User: How can an antibody grip a surface where acids, arginines and greasy side chains lie close together? The target is a sulfurtransferase from Nitrososphaerota, possibly a single domain of it, and the binder is an antibody Fv.

Target sequence: MANKVTSKELRDRKYQYMFVDVREADELEKGKIDGAVHMPLGQLIRKARHDELKDLKRKKICTYCSGGYRGNMAADELNNQGFDAVTIEGGYSAWKDGEETKRDNNSIE

Starting design: VH: QVQLVQSGAEVKKPGASVKVSCKAFGYTFTSHYIHWVRQAPGQGLEWVGWINPKDGDTKYAQKFQGRVTMTRDTSISTAYMELSRLRSDDTAVYYCARTLSSDSAAPWAVWGQGTMVTVSS VL: DIQMTQSPSSVSASVGDRVTIACRASQDIVYIINWYQQRPGKAPQLLIYAADKLHSGVPSRFSGSGSGTDFTLTINSLQPEDFATYYCQQGEQSPLTFGGGTKLEIK

Modelled complex:
Amino acid sequence: MANKVTSKELRDRKYQYMFVDVREADELEKGKIDGAVHMPLGQLIRKARHDELKDLKRKKICTYCSGGYRGNMAADELNNQGFDAVTIEGGYSAWKDGEETKRDNNSIE
Amino acid sequence: QVQLVQSGAEVKKPGASVKVSCKAFGYTFTSHYIHWVRQAPGQGLEWVGWINPKDGDTKYAQKFQGRVTMTRDTSISTAYMELSRLRSDDTAVYYCARTLSSDSAAPWAVWGQGTMVTVSS
Amino acid sequence: DIQMTQSPSSVSASVGDRVTIACRASQDIVYIINWYQQRPGKAPQLLIYAADKLHSGVPSRFSGSGSGTDFTLTINSLQPEDFATYYCQQGEQSPLTFGGGTKLEIK
């Protein structure tokens, strides 16, 4: 399980992370975290497994999606591949609202 | 109890439109995505698209782009799917389904009972 | 588009049997493969999500496995209520797509 970090903590330390948006391209039309790199979930994981992201191993990575489901999967897989990854608790929705969902299932139990 | 209740069966002629409703109970309507899926008689399942009730954002399968419109009314916790320029091969049961979490990619644990739409001349 | 190919399209089995249903994707799927059960005249119900995770309330005789392009649903010790149609579904890339279904019938 990847570490989940609140949007508040991430905003306080924003420049310490490379944000990676793992949504599909058209979801970004309604907004994204400023400066985030876009890499859909499947692309990110395939590249990580094929050692195509070596340069990112030196960075603290924060993956995110709309509600946390895909972001958590991405961070967990990146950590299995030796990266230093976290995800936003509650995803981009929580980032926009400045609040978090306490139940993480979004939060699929 | 979390539940989705859909409008009743409809019979339409080719060229008409149909609007199916899906009323949500037992949870905060704007907190989860609603997907629409159809099933022709004796056939498999086909994804039509999704709506985010929070902001009204939608995504449609390309095959339906231009003929389908998904909307919602948050004051009555109801999602709608309207399909226009109906053809006989649009005859199907149409389901609404809610995601398990607030992400559009989450699996669909809660399904409506289905609405039969029959298109015949 | 990612095509999902299910096999077999139908299978006859007896109560107590073990059944395996296969689902093949036209390109790699990493995590978002779901399995649904549909009894006649009913809406589908979620069984397995994320390839191998059991949805709440689903009996442990159901299991999912696989990676890449090849995924399976296994039902151990079939019960009378398991005679239904089963669909795999990829949720990783739009348009979301389903397998053609596998109808499980009483022998």
């Amino acid at each position: 399980m990847a570490n989940k970090v609140t949007s508040k903590e991430l905003r306080d330390r924003k420049y310490q992370y490379m944000f990676v948006d793992v949504r599909e391209a058209d979801e970004l039309e309604k907004g994204k975290i400023d400066g985030a790199v876009h890499m859909p979930l499947g692309q990110l994981i395939r590249k990580a497994r094929h050692d195509e992201l070596k340069d990112l191993k030196r960075k603290k990575i924060c993956t995110y999606c709309s509600g946390g489901y895909r972001g958590n999967m991405a961070a967990d897989e990146l950590n299995n591949q030796g990266f230093d990854a976290v995800t936003i608790e509650g995803g981009y929705s929580a980032w926009k609202d400045g609040e978090e969902t306490k139940r993480d299932n979004n939060s699929i139990e | 109890q979390v539940q989705l209740v859909q409008s009743g069966a409809e019979v339409k002629k080719p060229g008409a439109s149909v609007k199916v409703s899906c009323k949500a109970f037992g949870y905060t309507f704007t907190s989860h995505y609603i997907h629409w899926v159809r099933q022709a008689p004796g056939q498999g399942l086909e994804w039509v698209g999704w709506i985010n009730p929070k902001d009204g954002d939608t995504k449609y399968a390309q095959k339906f782009q231009g003929r389908v419109t998904m909307t919602r009314d948050t004051s009555i916790s109801t999602a709608y799917m309207e399909l226009s320029r109906l053809r006989s091969d649009d005859t199907a049961v149409y389901y609404c389904a809610r995601t398990l979490s607030s992400d559009s990619a989450a699996p669909w644990a809660v399904w409506g009972q289905g609405t039969m739409v029959t298109v015949s001349s | 588009d990612i095509q999902m190919t299910q096999s077999p399209s139908s299978v006859s089995a007896s109560v107590g049997d073990r059944v395996t249903i296969a689902c093949r994707a036209s390109q790699d799927i990493v995590y978002i493969i779901n399995w649904y059960q549909q009894r006649p005249g009913k809406a589908p119900q979620l069984l397995i999500y994320a390839a191998d995770k059991l949805h709440s309330g689903v009996p442990s005789r159901f299991s999912g496995s696989g990676s890449g392009t090849d995924f399976t649903l296994t039902i151990n010790s079939l019960q009378p209520e398991d005679f239904a149609t089963y669909y795999c579904q990829q949720g990783e890339q739009s348009p979301l797509t389903f397998g053609g279904g596998t109808k499980l019938e009483i022998k």

Model: It has to match each patch separately. The target offers a loop from C65 to G68 beside Y69 and R70, an acidic cluster of E24, D26 and E27, and a hydrophobic patch of L41, I45 and M73 bordered by R46 and R49. Every structure and outcome here reflects a prediction of the interface rather than a laboratory measurement.

Binder residues carry HC for heavy chain or LC for light chain, and all others belong to the target. Numbering runs sequentially along each chain, with no antibody scheme.

User: What happens in the first step, HC A106I in CDR-H3?

Model: It is predicted to be deleterious, so the starting design stays. The alanine only grazes Y69, and with isoleucine the complex cannot be placed reliably. A branched side chain may be too bulky here, but there is no dependable structure to confirm that.

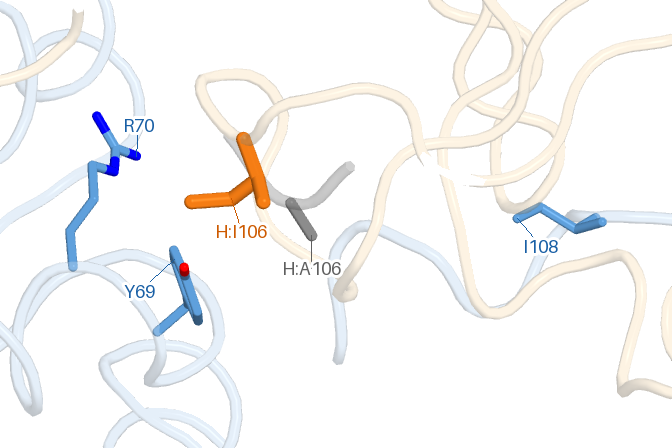
HC A106I near target Y69, R70 and I108, with the old side chain in gray, the new one in orange and target residues in blue. Here and below, any dashes link polar atoms that lie close in one sampled model; the text follows the consensus of the predictions, so the two can differ.

User: What about its neighbor, with HC A105M?

Model: This replacement is expected to enhance affinity greatly, and it gives the best design so far. Alanine rests against R70, while methionine reaches both R70 and E24. Nearby, HC D103 gains packing against C65 and R70 and a hydrogen bond to the S66 backbone, giving up one to the Y69 backbone. The flexible, uncharged side chain probably fills space along the charged residues and helps seat the loop.

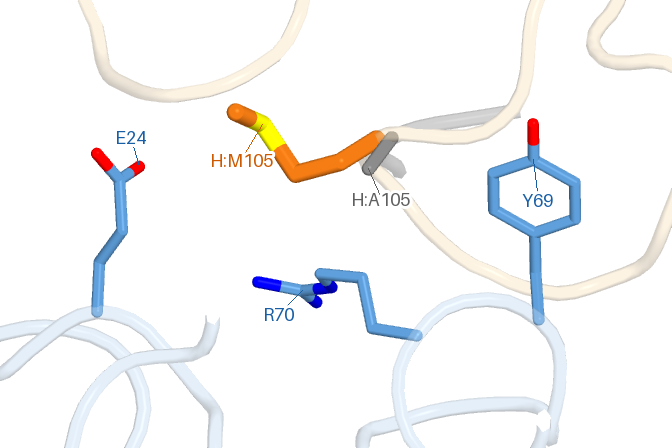
HC A105M with target E24, Y69 and R70.

User: With that methionine carried forward, what does LC S94G do in CDR-L3?

Model: It is predicted to diminish binding, so serine stays. Serine hydrogen-bonds to E24 through both backbone and hydroxyl, and glycine keeps only the backbone bond. The salt bridge from HC K59 to E24 and the hydrogen bond from LC S67 to R49 also disappear. The hydroxyl may help hold E24 where both chains can reach it.

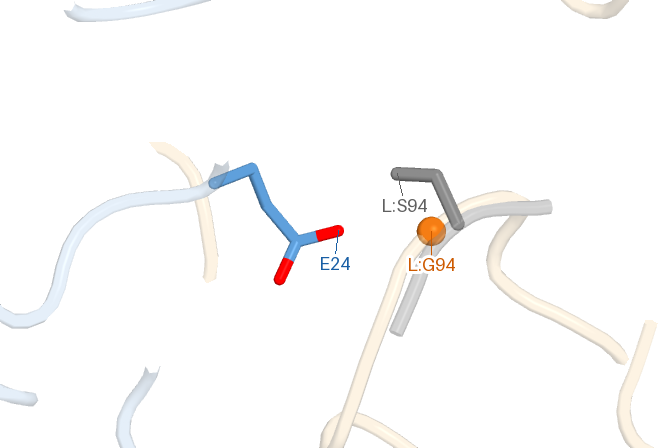
LC S94G beside target E24.

User: How does HC K59Y in CDR-H2 fare?

Model: Reduced affinity is expected, and the lysine is kept. It forms salt bridges with E24 and D26 and lies against D26, whereas tyrosine merely brushes D26. A neutral ring seems a poor substitute for a positive charge between these carboxylates.

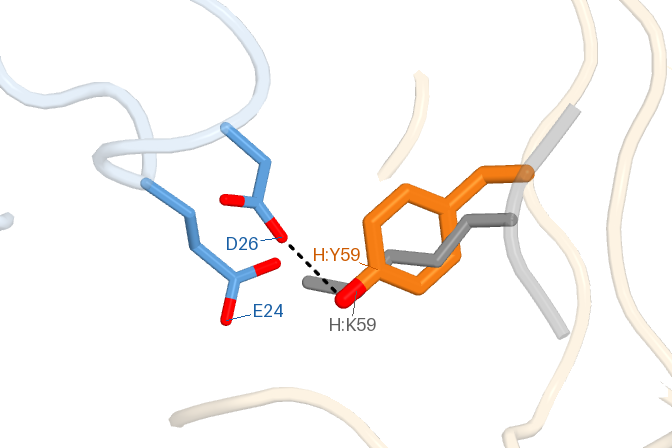
HC K59Y with target E24 and D26.

User: And LC N34M in CDR-L1?

Model: The prediction is strongly deleterious, so it is dropped. Asparagine has only a marginal contact with Y69, and methionine makes no consistent contact with the target. That does not explain so large an effect, though the asparagine might support the antibody's own loops.

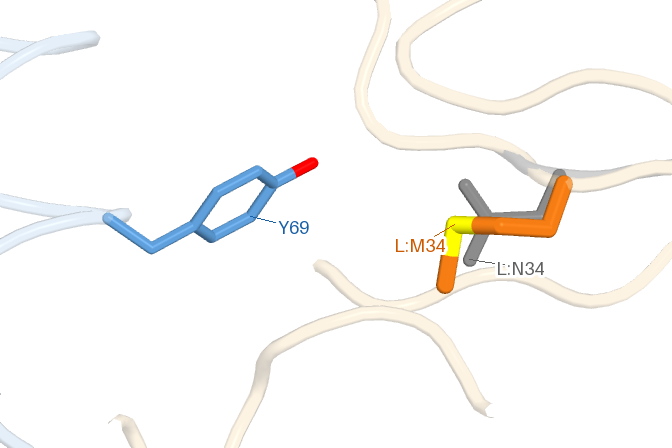
LC N34M near target Y69.

User: Back in CDR-H3, what comes of HC S102Q?

Model: This step is predicted to be neutral, and the best design so far keeps serine. A hydrogen bond to the G67 backbone gives way to glutamine packing against the same residue. The exchange appears roughly even.

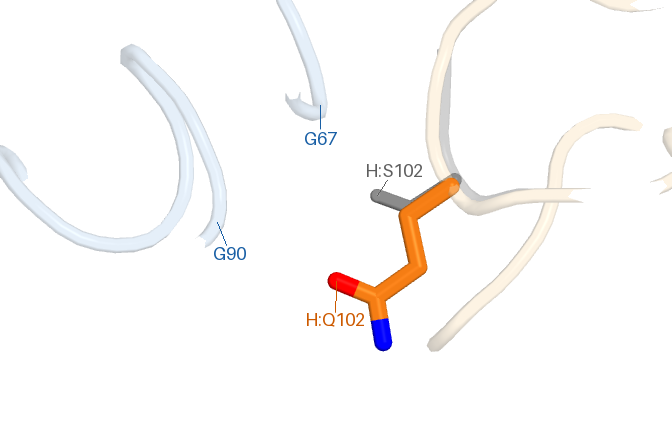
HC S102Q with target G67 and G90.

User: What does LC Q93H do in CDR-L3?

Model: Affinity is expected to stay about the same, so histidine is not adopted. Both side chains only skim E24, which suggests that little is given up or gained.

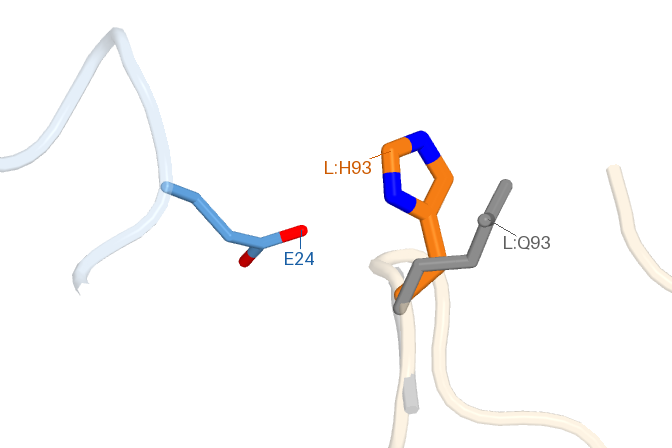
LC Q93H near target E24.

User: Suppose the methionine in CDR-H3 becomes arginine, HC M105R?

Model: That is predicted to diminish binding sharply, and methionine stays. Where methionine lies against E24 and R70, arginine forms salt bridges with E24 and E27, but it also presses its positive charge close to R70. HC K59 loses its bridge to E24, and HC D103 loses its C65 packing and its bond to the S66 backbone, although LC E92 gains a bond to the G42 backbone. Repulsion and disturbed neighbors probably outweigh the new bridges.

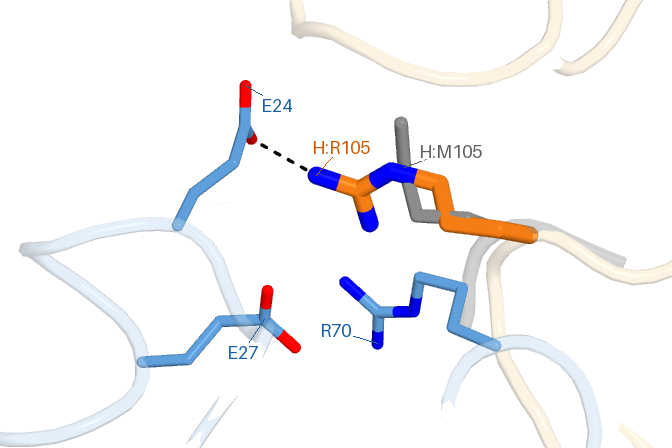
HC M105R among target E24, E27 and R70.

User: What about HC D103N in the same loop?

Model: It is predicted to be highly deleterious and is set aside. The aspartate nestles against C65, G67, Y69 and R70, hydrogen-bonds to the S66 side chain and the backbones of S66 and G67, and forms a salt bridge with R70. Asparagine yields no trustworthy bound arrangement. Since the two are similar in size, the loop likely needs a charged carboxylate, with both oxygens able to accept hydrogen bonds.

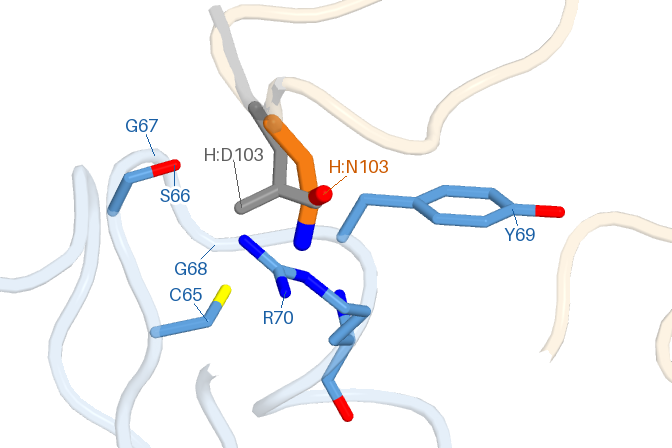
HC D103N laid onto the earlier design's pose, with target C65, S66, G67, G68, Y69 and R70.

User: How does LC I32D in CDR-L1 turn out?

Model: It is expected to reduce affinity substantially, so isoleucine remains. Isoleucine touches L41 and M73, while aspartate keeps only M73. The surrounding loop finds new partners, including a salt bridge from LC D28 to R49 and a hydrogen bond from LC Y31 to D76. However, LC Y31 leaves I45, HC D103 stops packing against R70, and HC K54 loses its bond to target S93. Putting a charge against the hydrophobic patch is probably costly.

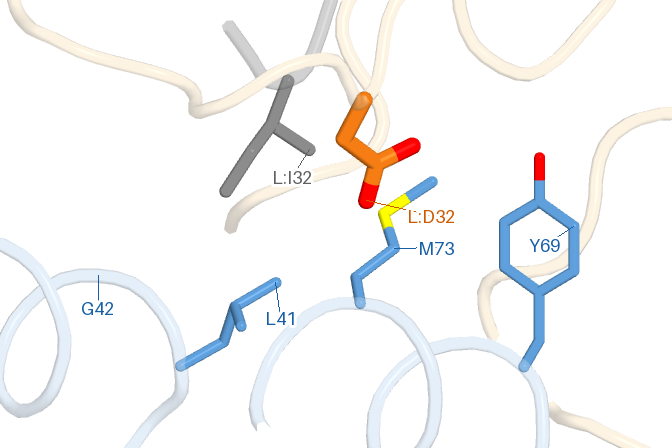
LC I32D with target L41, G42, Y69 and M73.

User: And LC Q93R in CDR-L3?

Model: This one is predicted to be beneficial, and it joins HC A105M in the best design so far. Glutamine hardly reaches E24, and arginine sits near R46, where like charges would ordinarily repel. The contacts do not account for the gain.

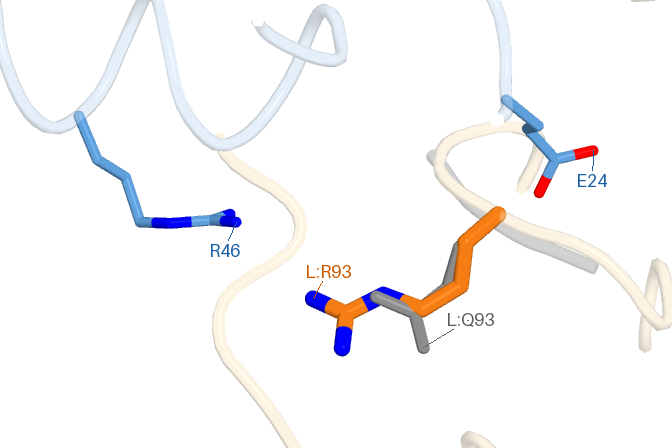
LC Q93R with target E24 and R46.

User: On that background, what does HC S104D do in CDR-H3?

Model: A large reduction in affinity is expected, so serine is retained. It hydrogen-bonds to E27 and R70, and through its backbone to S66. Aspartate bonds to S66 and forms a salt bridge with R70, but brings its charge close to E27. Packing of HC K59 against D26 and of HC D103 against R70 is lost too. A neutral hydroxyl can serve an acid and a base at once, which may be why it fits.

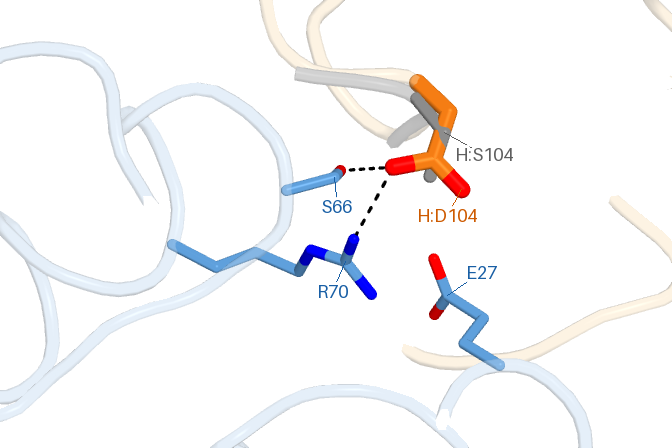
HC S104D with target E27, S66 and R70.

User: What about HC S102H, also in CDR-H3?

Model: The predicted effect is neutral, and serine stays. Histidine replaces the serine's hydrogen bond to G67 with a backbone-to-backbone one and leans on that glycine. Meanwhile HC D103 loses packing against C65 and G67, and HC S104 loses its backbone bond to S66. Gains and losses seem to cancel.

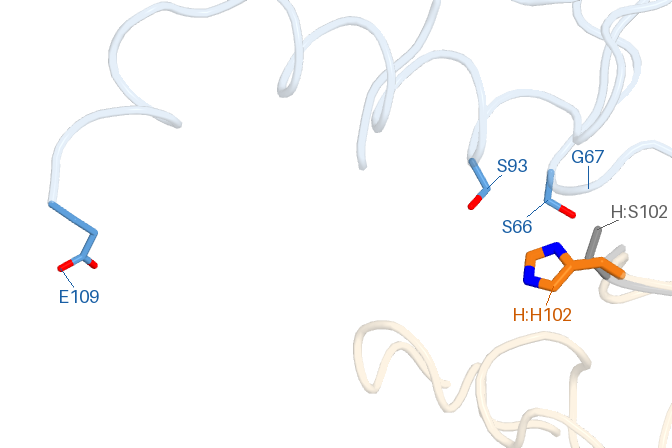
HC S102H with target S66, G67, S93 and E109.

User: What happens with LC I32Y in CDR-L1?

Model: Binding is predicted to diminish markedly, so the replacement is discarded. Tyrosine keeps the isoleucine's contacts with L41 and M73 and adds I45, and LC E92 gains a bond to the G42 backbone. Yet LC Y31 loses I45, LC Y49 loses Y69, and HC D103 loses C65. The ring may crowd its neighbors. Together with the aspartate result, this suggests a need for a compact nonpolar side chain.

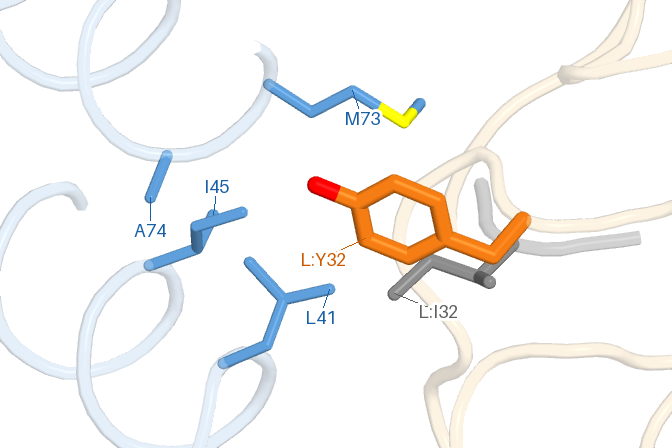
LC I32Y with target L41, I45, M73 and A74.

User: How about LC D28Q, earlier in that loop?

Model: It is predicted to be strongly deleterious, and aspartate is kept. The aspartate lies against R46 and hydrogen-bonds to it through its backbone, while glutamine scarcely meets R46. The bond from LC S67 to R49 also goes. A short, acidic residue may position the loop better along this basic edge.

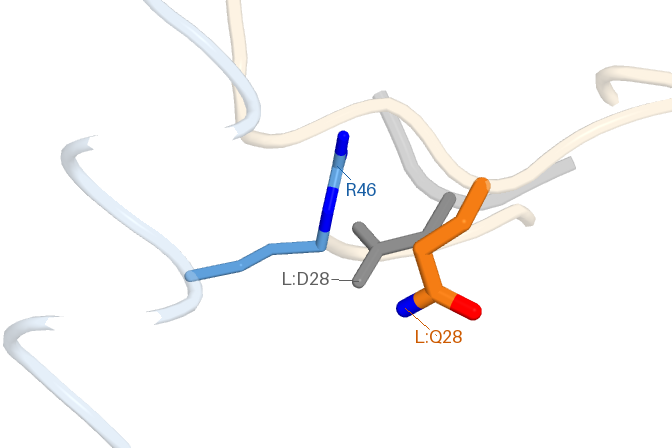
LC D28Q beside target R46.

User: What is the result of LC E92L in CDR-L3?

Model: Leucine is expected to reduce affinity and is not carried forward. In the best design so far, glutamate rests on G42 and forms a salt bridge with R46. Leucine touches G42 and L41 but cannot make the bridge, and LC S67 again loses R49. The added nonpolar contact apparently does not repay the lost charge pairing.

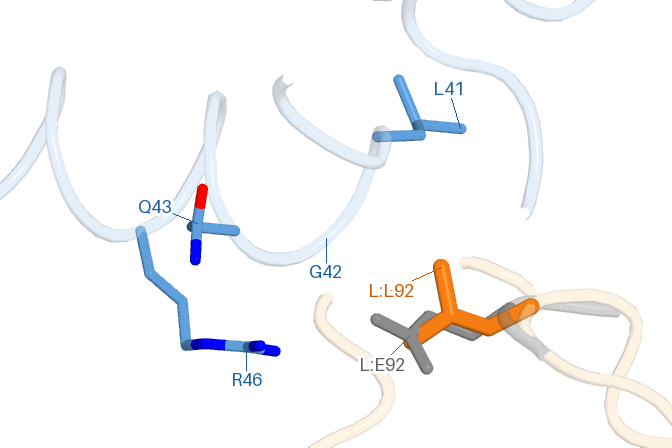
LC E92L with target L41, G42, Q43 and R46.

User: And LC Y31L in CDR-L1?

Model: That step is predicted to diminish binding greatly, so tyrosine stays. Its ring spans I45, R49 and M73, whereas leucine reaches only M73. Packing of LC D28 against R46 and of HC D103 against R70 disappears, as does the bond from LC S67 to R49. Hydrophobicity alone seems insufficient without the ring's breadth and reach.

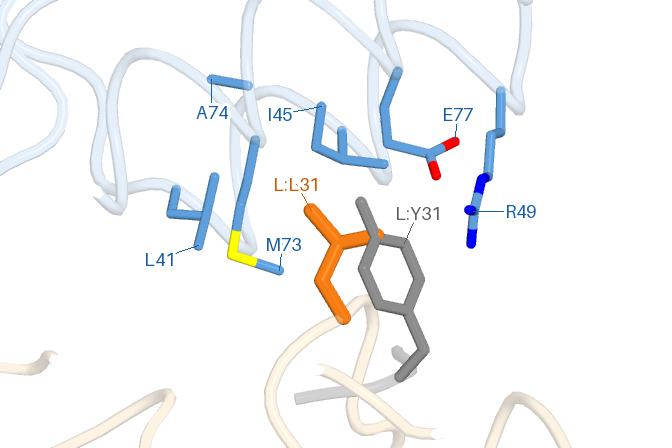
LC Y31L with target L41, I45, R49, M73, A74 and E77.

User: What does HC D103S do in CDR-H3?

Model: It is predicted to be severely deleterious, and aspartate remains. With serine, no reliable complex emerges to compare with the aspartate's network from C65 to R70. Serine is shorter and uncharged, so this supports the inference from asparagine that a neutral polar group cannot stand in for the carboxylate.

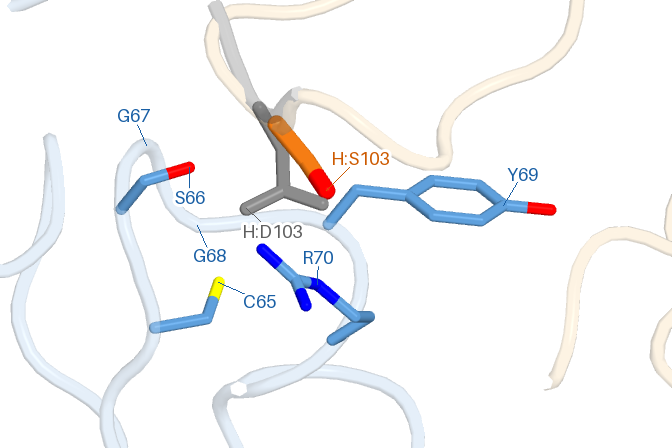
HC D103S laid onto the earlier design's pose, with target C65, S66, G67, G68, Y69 and R70.

User: Which design comes out best overall?

Model: The one carrying HC A105M and LC Q93R. It is expected to have much greater affinity than the starting design, and its interface is modelled with confidence.

Final design: VH: QVQLVQSGAEVKKPGASVKVSCKAFGYTFTSHYIHWVRQAPGQGLEWVGWINPKDGDTKYAQKFQGRVTMTRDTSISTAYMELSRLRSDDTAVYYCARTLSSDSMAPWAVWGQGTMVTVSS VL: DIQMTQSPSSVSASVGDRVTIACRASQDIVYIINWYQQRPGKAPQLLIYAADKLHSGVPSRFSGSGSGTDFTLTINSLQPEDFATYYCQQGERSPLTFGGGTKLEIK

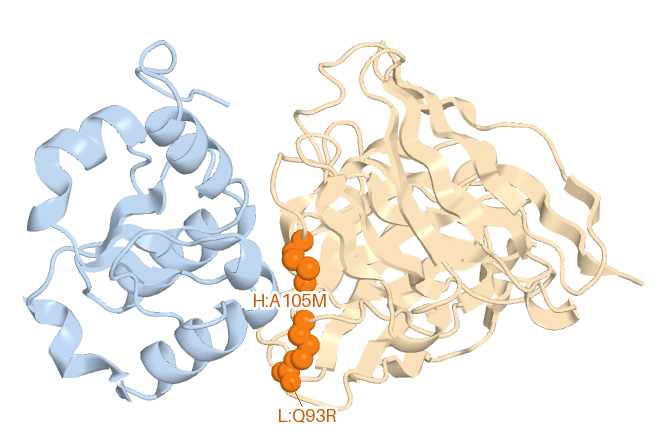
The whole final complex, with the target in pale blue, the binder in pale orange and the side chains of HC M105 and LC R93 as orange spheres.

User: So what does this target want from a binder?

Model: The predictions favor a CDR-H3 that places the carboxylate of HC D103 against the C65 to G68 loop and R70. Around it they prefer a neutral hydroxyl at HC 104, a long uncharged side chain at HC 105 and, less certainly, a small one at HC 106. On the hydrophobic patch they favor the broad ring of LC Y31 beside the compact LC I32.

At the edges, they favor HC K59 and LC S94 facing the acidic cluster, and the acids LC D28 and LC E92 near R46. Arginine at LC 93 and asparagine at LC 34 are preferred for reasons the contacts leave open, while HC 102 tolerates serine, glutamine or histidine.

The predictions argue against neutralizing HC D103, putting charge or a bulky ring at LC 32, and adding a charge at HC 104 or HC 105, where a new salt bridge comes with a like-charged neighbor.